# Nanobody recognition of a universal stress family protein

The target is a universal stress family protein from Rhodobacterales.

Target sequence: MYKNILVPVAVDHGPHLGEVLGVARAVRAEGGTITVLTVAEAIPPYVSQYLPEGQDAKARDMIREELEGEFQDSPDVEVRVVTGHAGMTIVDFAKTHGVDCIVMHSHRPGLQDYFLGSTAARVVRHAPCSVHVVR

Starting nanobody: QVQLQESGGGLVQPGGSLRLSCAASGRILRNSVDSWFRQAPGKEREFVATALGGGRVKFYADSVQGRFTVSRDNAKNTVYLQMNSLKPEDTAVYYCAIYEENDDGEEYEYWGQGTQVTVSS

This is the structural model for those sequences.
Amino acid sequence: MYKNILVPVAVDHGPHLGEVLGVARAVRAEGGTITVLTVAEAIPPYVSQYLPEGQDAKARDMIREELEGEFQDSPDVEVRVVTGHAGMTIVDFAKTHGVDCIVMHSHRPGLQDYFLGSTAARVVRHAPCSVHVVR
Amino acid sequence: QVQLQESGGGLVQPGGSLRLSCAASGRILRNSVDSWFRQAPGKEREFVATALGGGRVKFYADSVQGRFTVSRDNAKNTVYLQMNSLKPEDTAVYYCAIYEENDDGEEYEYWGQGTQVTVSS
Repeated sequence: MYKNILVPVAVDHGPHLGEVLGVARAVRAEGGTITVLTVAEAIPPYVSQYLPEGQDAKARDMIREELEGEFQDSPDVEVRVVTGHAGMTIVDFAKTHGVDCIVMHSHRPGLQDYFLGSTAARVVRHAPCSVHVVR
Repeated sequence: QVQLQESGGGLVQPGGSLRLSCAASGRILRNSVDSWFRQAPGKEREFVATALGGGRVKFYADSVQGRFTVSRDNAKNTVYLQMNSLKPEDTAVYYCAIYEENDDGEEYEYWGQGTQVTVSS
């Protein structure tokens, strides 16, 4: 079905990850790849001025290593961490890495359960590929 | 609008402990950068600690490293600063600052009004 699947995951991903990976595996073509992508916010200047240089890269490495440990029983999954604004970064990543399907959770629990979260809505509107939104 | 309310400050003896809380109201803050700053009388505001990546990554000022711990309880939408082995030079007003991008991609910087910590015998 799809050869290059992207699974965006929030830094506090919670219990919904299994549902999303299940869908990704179900629509994956033979020999296809699944990339789990976490988008970390950039450290704002009023904080970063107090940190040693290279702390953004160090922060990404620390997050990636922890997530890789969480996925060590899933050797079919690659983990990537990038810095940026969630929705636009997911779209840009998909464009630059030849992603042919994004599988993501609607992460808007609260007021109206059937409303799409703004990250998911932005991805659906702007993605260069198929988007599967898990509710 | 998100509003921050600090609490947990007070008077404590040297060597004592306090836990500061910074409760955020309005909406749940996800993927935020949570920071603590402090300001002593007559001094510039200084950085204390920050947490990001859902609390996975933490940085501390050298003066508090090993004594203070920053953390977040996502269910309560609350940031904490656990302060151990307190010293008189830790006396200051402590401020919580949270940076986040909301669901619409807008970036926000929120500050609390501060809570006083006094360390003296």

Residues are numbered sequentially along each chain, not by an antibody scheme. All structures and binding effects here are model predictions, and experiments might disagree.

The site centers on target Tyr46, Val47 and Tyr50, a helical patch covered largely by the nanobody's framework and CDR3. CDR2 lies against the target helix bearing Met62, Ile63 and Glu66, while target Val11, Asp12, Glu41 and His85 lie in loops. Mutations are always in the nanobody, and each variant is compared with its parent, the best design so far.

## Arg30Lys, Ser32Lys, Thr50Leu and Leu52Val

This variant is predicted to bind worse than the starting design. In the parent, Arg30 forms a salt bridge with target Asp12, Ser32 grazes target Glu41, and Thr50 and Leu52 meet target Val47 and Ile43. The variant cannot be placed reliably, so contacts offer no explanation.

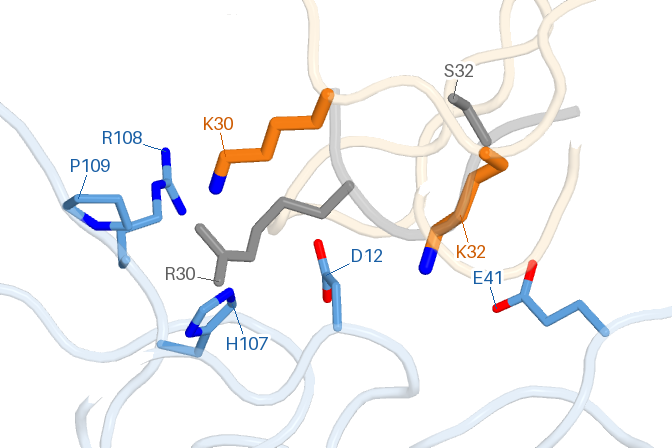
Arg30Lys and Ser32Lys near target Asp12 and Glu41, with old side chains gray, new ones orange and target residues blue. Throughout, dashed lines are the polar contacts of just the one model drawn; the text follows the consensus of the predictions, so the two can differ.

## Arg56Ile and Glu101Arg

These mutations are computed to be favorable, and the variant becomes the parent. In CDR2, Ile56 gives up arginine's salt bridges to target Glu66 and Glu70 but nestles against target Val11, Met62, Ile63 and Glu66, a largely nonpolar surface that plausibly suits it. In CDR3, Arg101 loses glutamate's hydrogen bonds yet stays against target His85, whose bond passes to the backbone of nanobody Asn102. Either mutation could supply the gain.

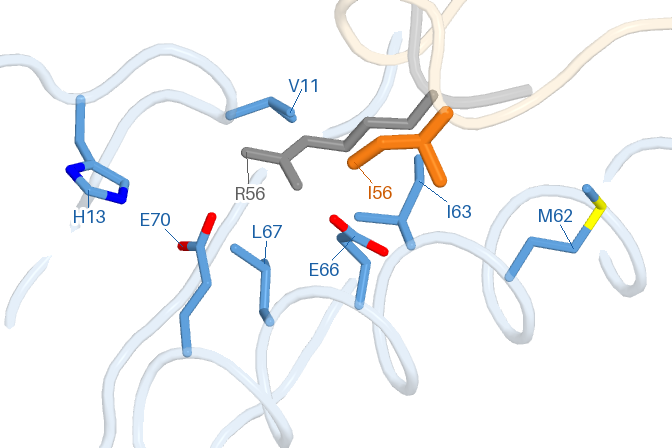
Arg56Ile among target Val11, Met62, Ile63 and Glu66.

## Gly53Ala, Gly54Leu, Glu100Gln and Asn102Asp

Together these are expected to help, and all four are carried forward. Where the CDR2 glycines hardly reached the target, Ala53 meets its Ile63 and Leu54 covers its Val11 and Asp12. Gln100 makes no lasting contact, and Asp102 loses the bond to target His85. Added nonpolar packing is a likely, though unisolated, cause. In this new parent, Arg101 also forms a salt bridge with target Glu41.

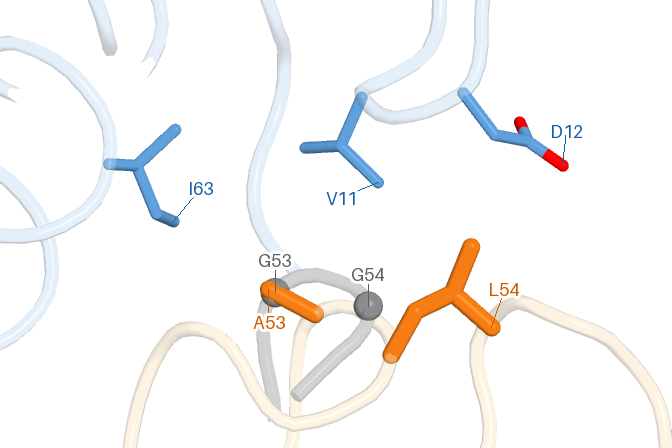
Gly53Ala and Gly54Leu beside target Val11, Asp12 and Ile63.

## Leu54Gly, Arg101Gln, Asp102Thr and Glu109Asp

The combination is predicted to bind worse, so the parent stays. Glycine removes the packing at position 54, Gln101 drops the salt bridge, and Thr102 has no stable partner. New hydrogen bonds from Gln101 to target His85 and Asp109 to target Tyr46 apparently fail to compensate.

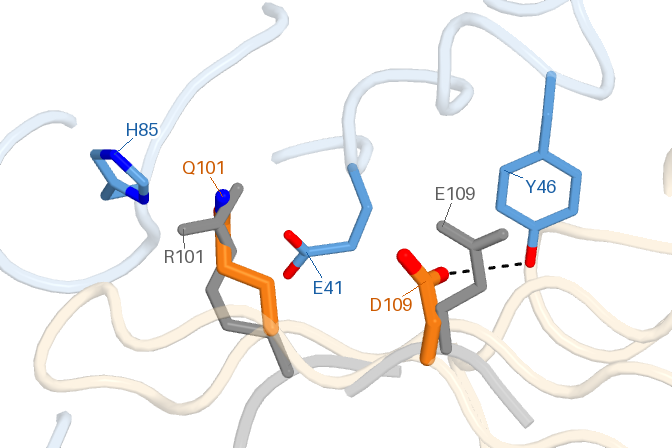
Arg101Gln and Glu109Asp with target Glu41, Tyr46 and His85.

## Thr50Phe and Tyr99Asn

Predicted binding is about unchanged, and neither mutation is kept. Phe50 reaches target Tyr50 as well as Val47, while Asn99 retains target Tyr46 but leaves Glu41 and Pro44. Gains and losses may cancel, although a shift in the nanobody's position complicates that reading.

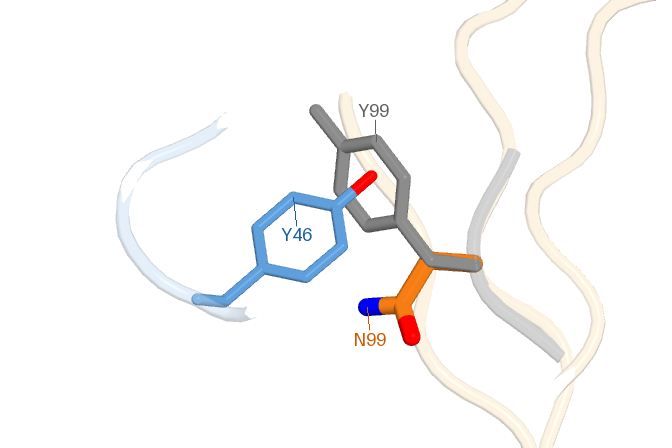
Tyr99Asn beside target Tyr46, with the old binder superimposed on the new pose.

## Leu54Lys and Glu109Trp

This pair is computed to be strongly unfavorable. Lys54 gains a salt bridge to target Asp12 but leaves Val11. Trp109 adds target Pro44 to its Tyr46 contact, while nanobody Phe47, Leu52 and Ala97 each lose a partner. An exposed ion pair may be poor payment for lost packing.

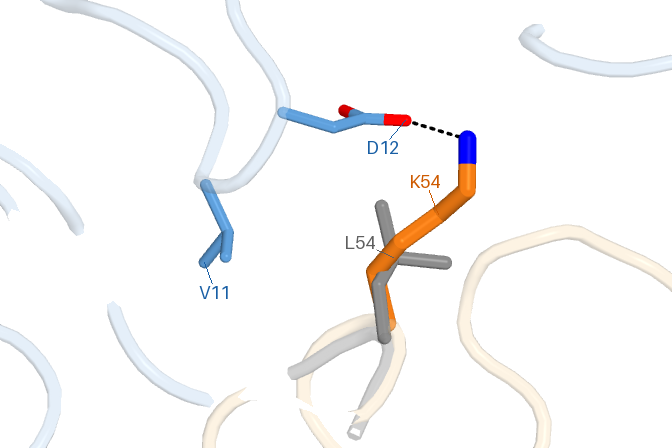
Leu54Lys beside target Val11 and Asp12.

## Lys58Thr and Arg101Tyr

These are expected neither to help nor to hurt, and the parent stands. Position 58 only brushes target Met62 either way. Tyr101 replaces the salt bridge with hydrogen bonds to target Glu41 and the Ala86 backbone while staying against His85, suggesting that a positive charge is dispensable here.

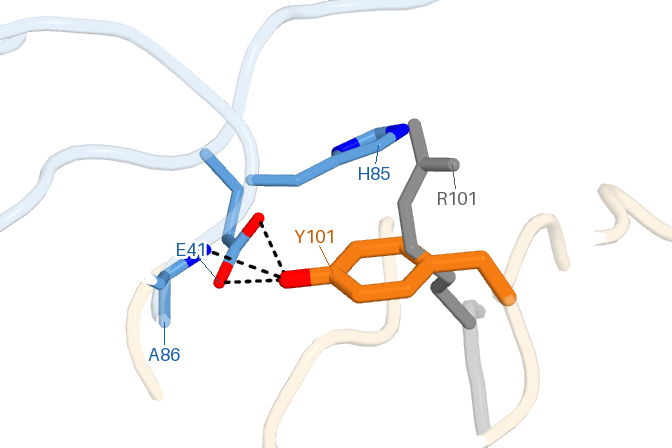
Arg101Tyr with target Glu41, His85 and Ala86.

## Ala53Val, Ile56Phe, Ala97Val and Arg101Gln

The variant is predicted to bind much worse. Val53 gains contacts with target Val11 and Glu41, and Val97 still meets target Tyr46. However, Phe56 loses target Ile63 and Gln101 loses the salt bridge. Enlarging two CDR2 side chains may spoil the loop's fit.

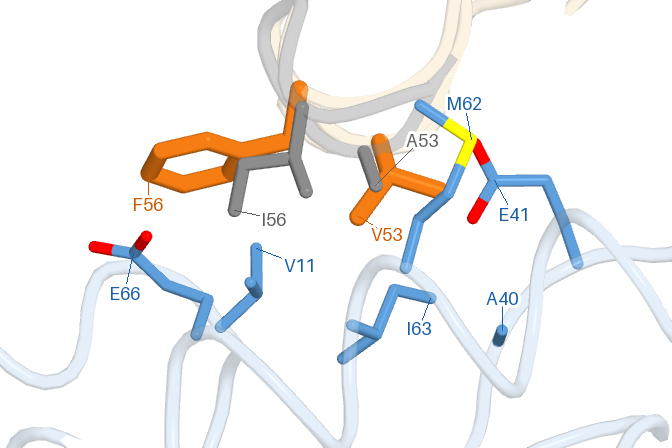
Ile56Phe and Ala53Val near target Val11, Glu41, Ile63 and Glu66.

## Ile56Val, Lys58Arg, Ala97Ile and Gly105Tyr

This set is expected to hurt. Positions 56, 58 and 97 keep their partners, and Tyr105 gains packing against target His85, Met88 and Arg122. Nanobody Trp111 loses target Tyr46, perhaps displaced by the larger Ile97, and nanobody Tyr99 loses target Glu41.

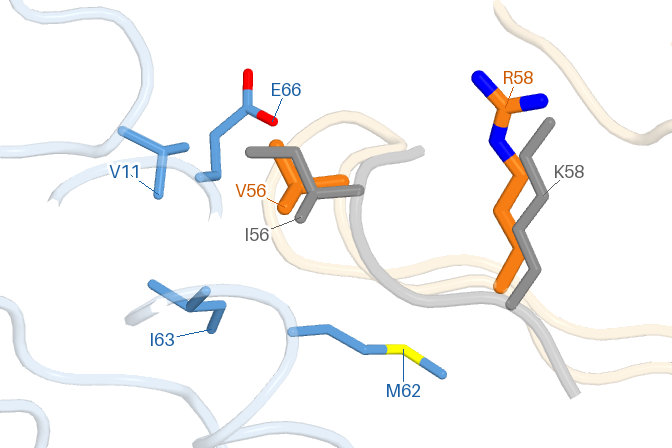
Ile56Val and Lys58Arg near target Val11, Met62, Ile63 and Glu66.

## Leu54Asp, Phe59Leu, Tyr99Trp and Asp102Gln

The computed effect is highly unfavorable. Phe59 spanned target Ile43, Leu51, Gln55 and Lys58, whereas leucine reaches only Ile43. Asp54 loses target Asp12, possibly through charge repulsion. Trp99 trades target Glu41 for a backbone hydrogen bond with Tyr46, and Gln102 has no lasting contact. Thinner CDR2 packing probably contributes.

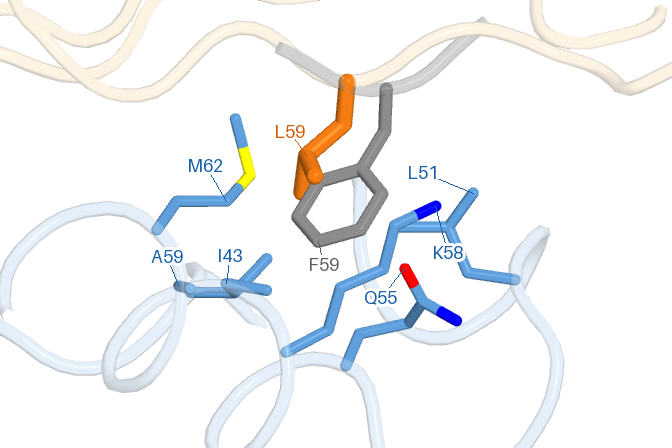
Phe59Leu among target Ile43, Leu51, Gln55 and Lys58.

## Arg30Met, Val33Ala, Asp103Phe and Gly105Ala

Much worse binding is predicted for this variant. Met30 touches target Asp12 without a salt bridge, Ala33 and Phe103 keep target Pro44 and Ser118 respectively, and Ala105 slips away from target His85. These modest contact changes do not explain so large a decline.

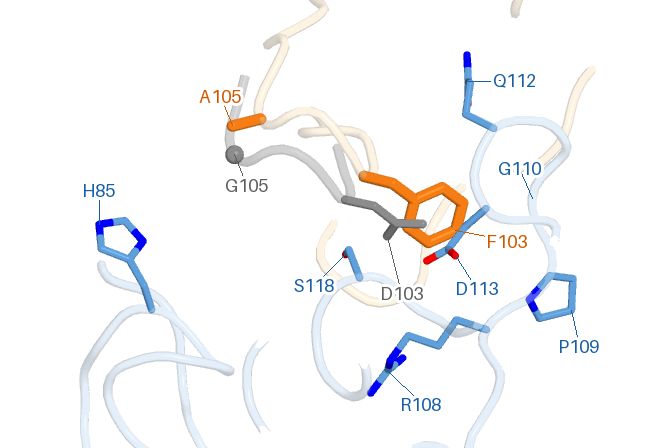
Asp103Phe and Gly105Ala near target His85 and Ser118.

## Leu54Phe, Arg101Thr, Asp103Asn and Glu109His

These mutations are expected to hurt considerably. Phe54 additionally reaches target Ala10, Thr101 exchanges the salt bridge for hydrogen bonds to target Glu41 and His85, and Asn103 bonds to target Ser118 and Arg122. His109 stays on target Tyr46, though nanobody Ala97 leaves it. The cause is unclear, but extra hydrogen bonds evidently guarantee nothing.

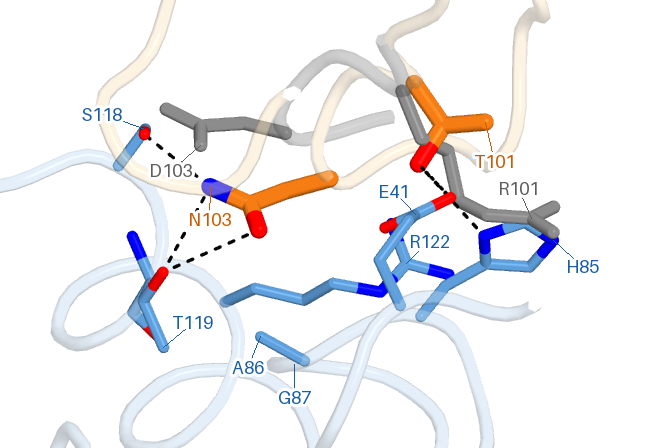
Asp103Asn and Arg101Thr near target Glu41, His85 and Ser118, with the old binder superimposed on the new pose.

## Arg30Trp and Gly105Pro

The pair is computed to be roughly neutral and is not adopted. Trp30 abandons target Asp12 for Ala10 and Phe115, while Pro105 settles against target His85. The CDR1 salt bridge thus seems replaceable, at least when other contacts are gained.

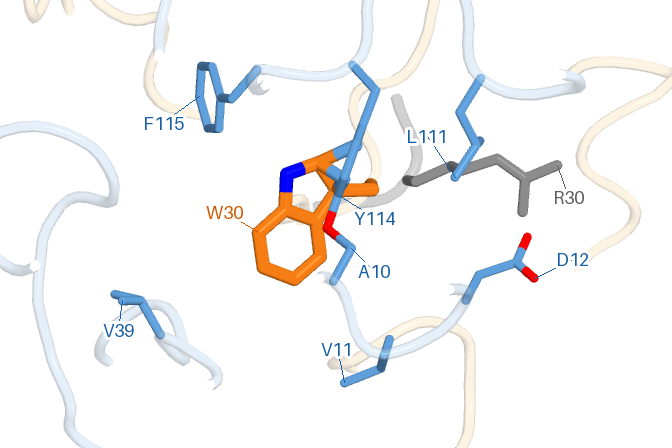
Arg30Trp near target Ala10, Asp12 and Phe115.

## Leu54Val, Phe59Tyr, Tyr99Phe and Arg101Tyr

This variant is predicted to bind worse. Val54 no longer reaches target Val11. Tyr59 bonds to the backbone of target Gln55 but loses Ile43 and Lys58. Phe99 swaps target Glu41 for Val47, and Tyr101 lies against target Glu41 and His85. Since Tyr101 appeared in a neutral variant earlier, suspicion falls on the other three.

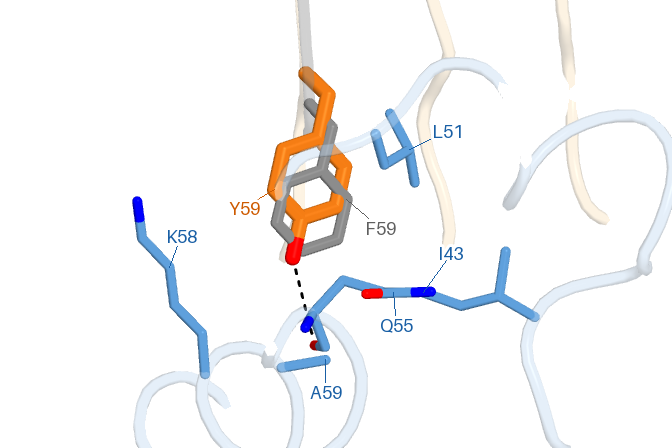
Phe59Tyr among target Ile43, Leu51, Gln55 and Lys58.

## Tyr99Asp and Glu109Trp

The two are computed to be unfavorable. Asp99 keeps target Pro44 and Tyr46 but loses Glu41, a like charge. Trp109 meets target Tyr46, yet nanobody Ala97 and Trp111 both lose that ring, suggesting that the added bulk disturbs its surroundings.

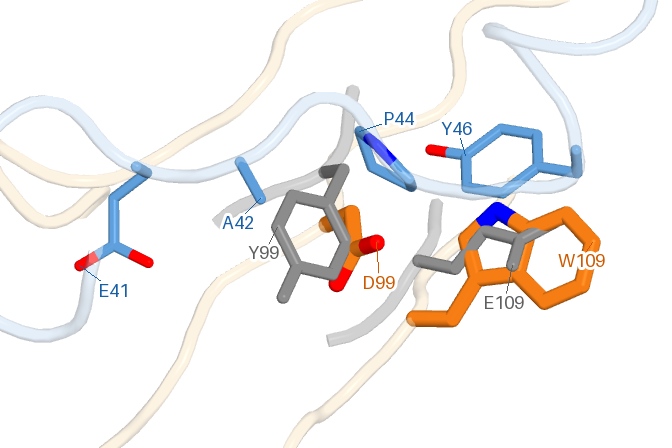
Tyr99Asp and Glu109Trp around target Glu41, Pro44 and Tyr46.

## Ala53Tyr and Val57Trp

Introducing these aromatics is expected to hurt. Tyr53 extends to target Ala40, Glu41 and Ala59, but Trp57 leaves target Met62 and Ile63 for Leu51 and Gln55. Nanobody Phe47 and Ile56 also lose contacts, as if the rings were too large for this surface.

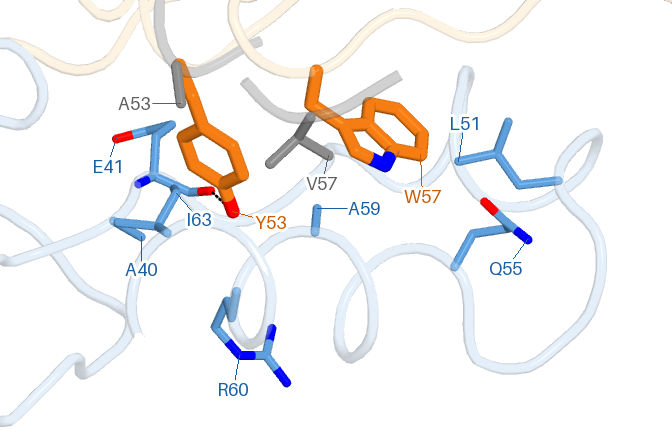
Val57Trp and Ala53Tyr near target Glu41, Leu51, Ala59 and Ile63.

## Asn31Ser, Lys58Gly, Phe59Val and Arg101Met

The variant is predicted to bind far worse. Ser31 gains packing against target Glu41, but Met101 cannot form the salt bridge to it. Gly58 loses a marginal contact, and Val59 keeps only target Leu51 of phenylalanine's four partners, again hinting that the ring matters.

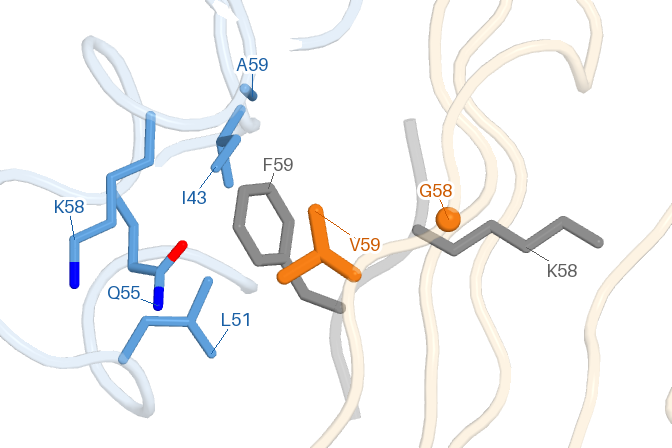
Phe59Val and Lys58Gly near target Ile43, Leu51 and Gln55.

## The resulting design

The best design carries Gly53Ala, Gly54Leu, Arg56Ile, Glu100Gln, Glu101Arg and Asn102Asp. It is predicted to bind far better than the starting nanobody, with moderate confidence in the modelled interface.

Final sequence: QVQLQESGGGLVQPGGSLRLSCAASGRILRNSVDSWFRQAPGKEREFVATALALGIVKFYADSVQGRFTVSRDNAKNTVYLQMNSLKPEDTAVYYCAIYQRDDDGEEYEYWGQGTQVTVSS

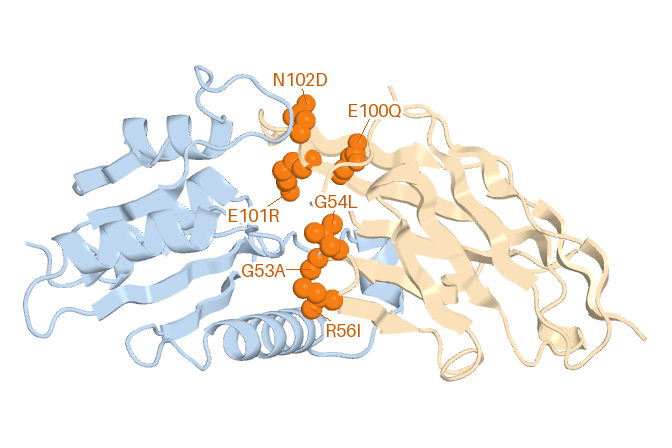
The final complex, with the target pale blue, the nanobody pale orange and side chains differing from the start as orange spheres.

## What the target asks of a binder

The predictions favor a closely fitted, nonpolar CDR2: small Ala53 and aliphatic Leu54, Ile56 and Val57 over target Val11, Met62 and Ile63, with aromatic Phe59 spanning target Ile43 and Leu51. Nanobody Phe37, Phe47, Ala97, Tyr99, Glu109 and Trp111 cover the patch around target Tyr46 and Tyr50. Position 101 suits a large side chain, arginine or apparently tyrosine, that engages target Glu41 and His85.

The predictions argue against charge at position 54, aromatic bulk at 53, 56 or 57, a smaller side chain at 59, and crowding target Tyr46 from 97 or 109. Because every variant combines mutations, these preferences remain inferences, but they point toward preserving nonpolar fit before adding polar contacts.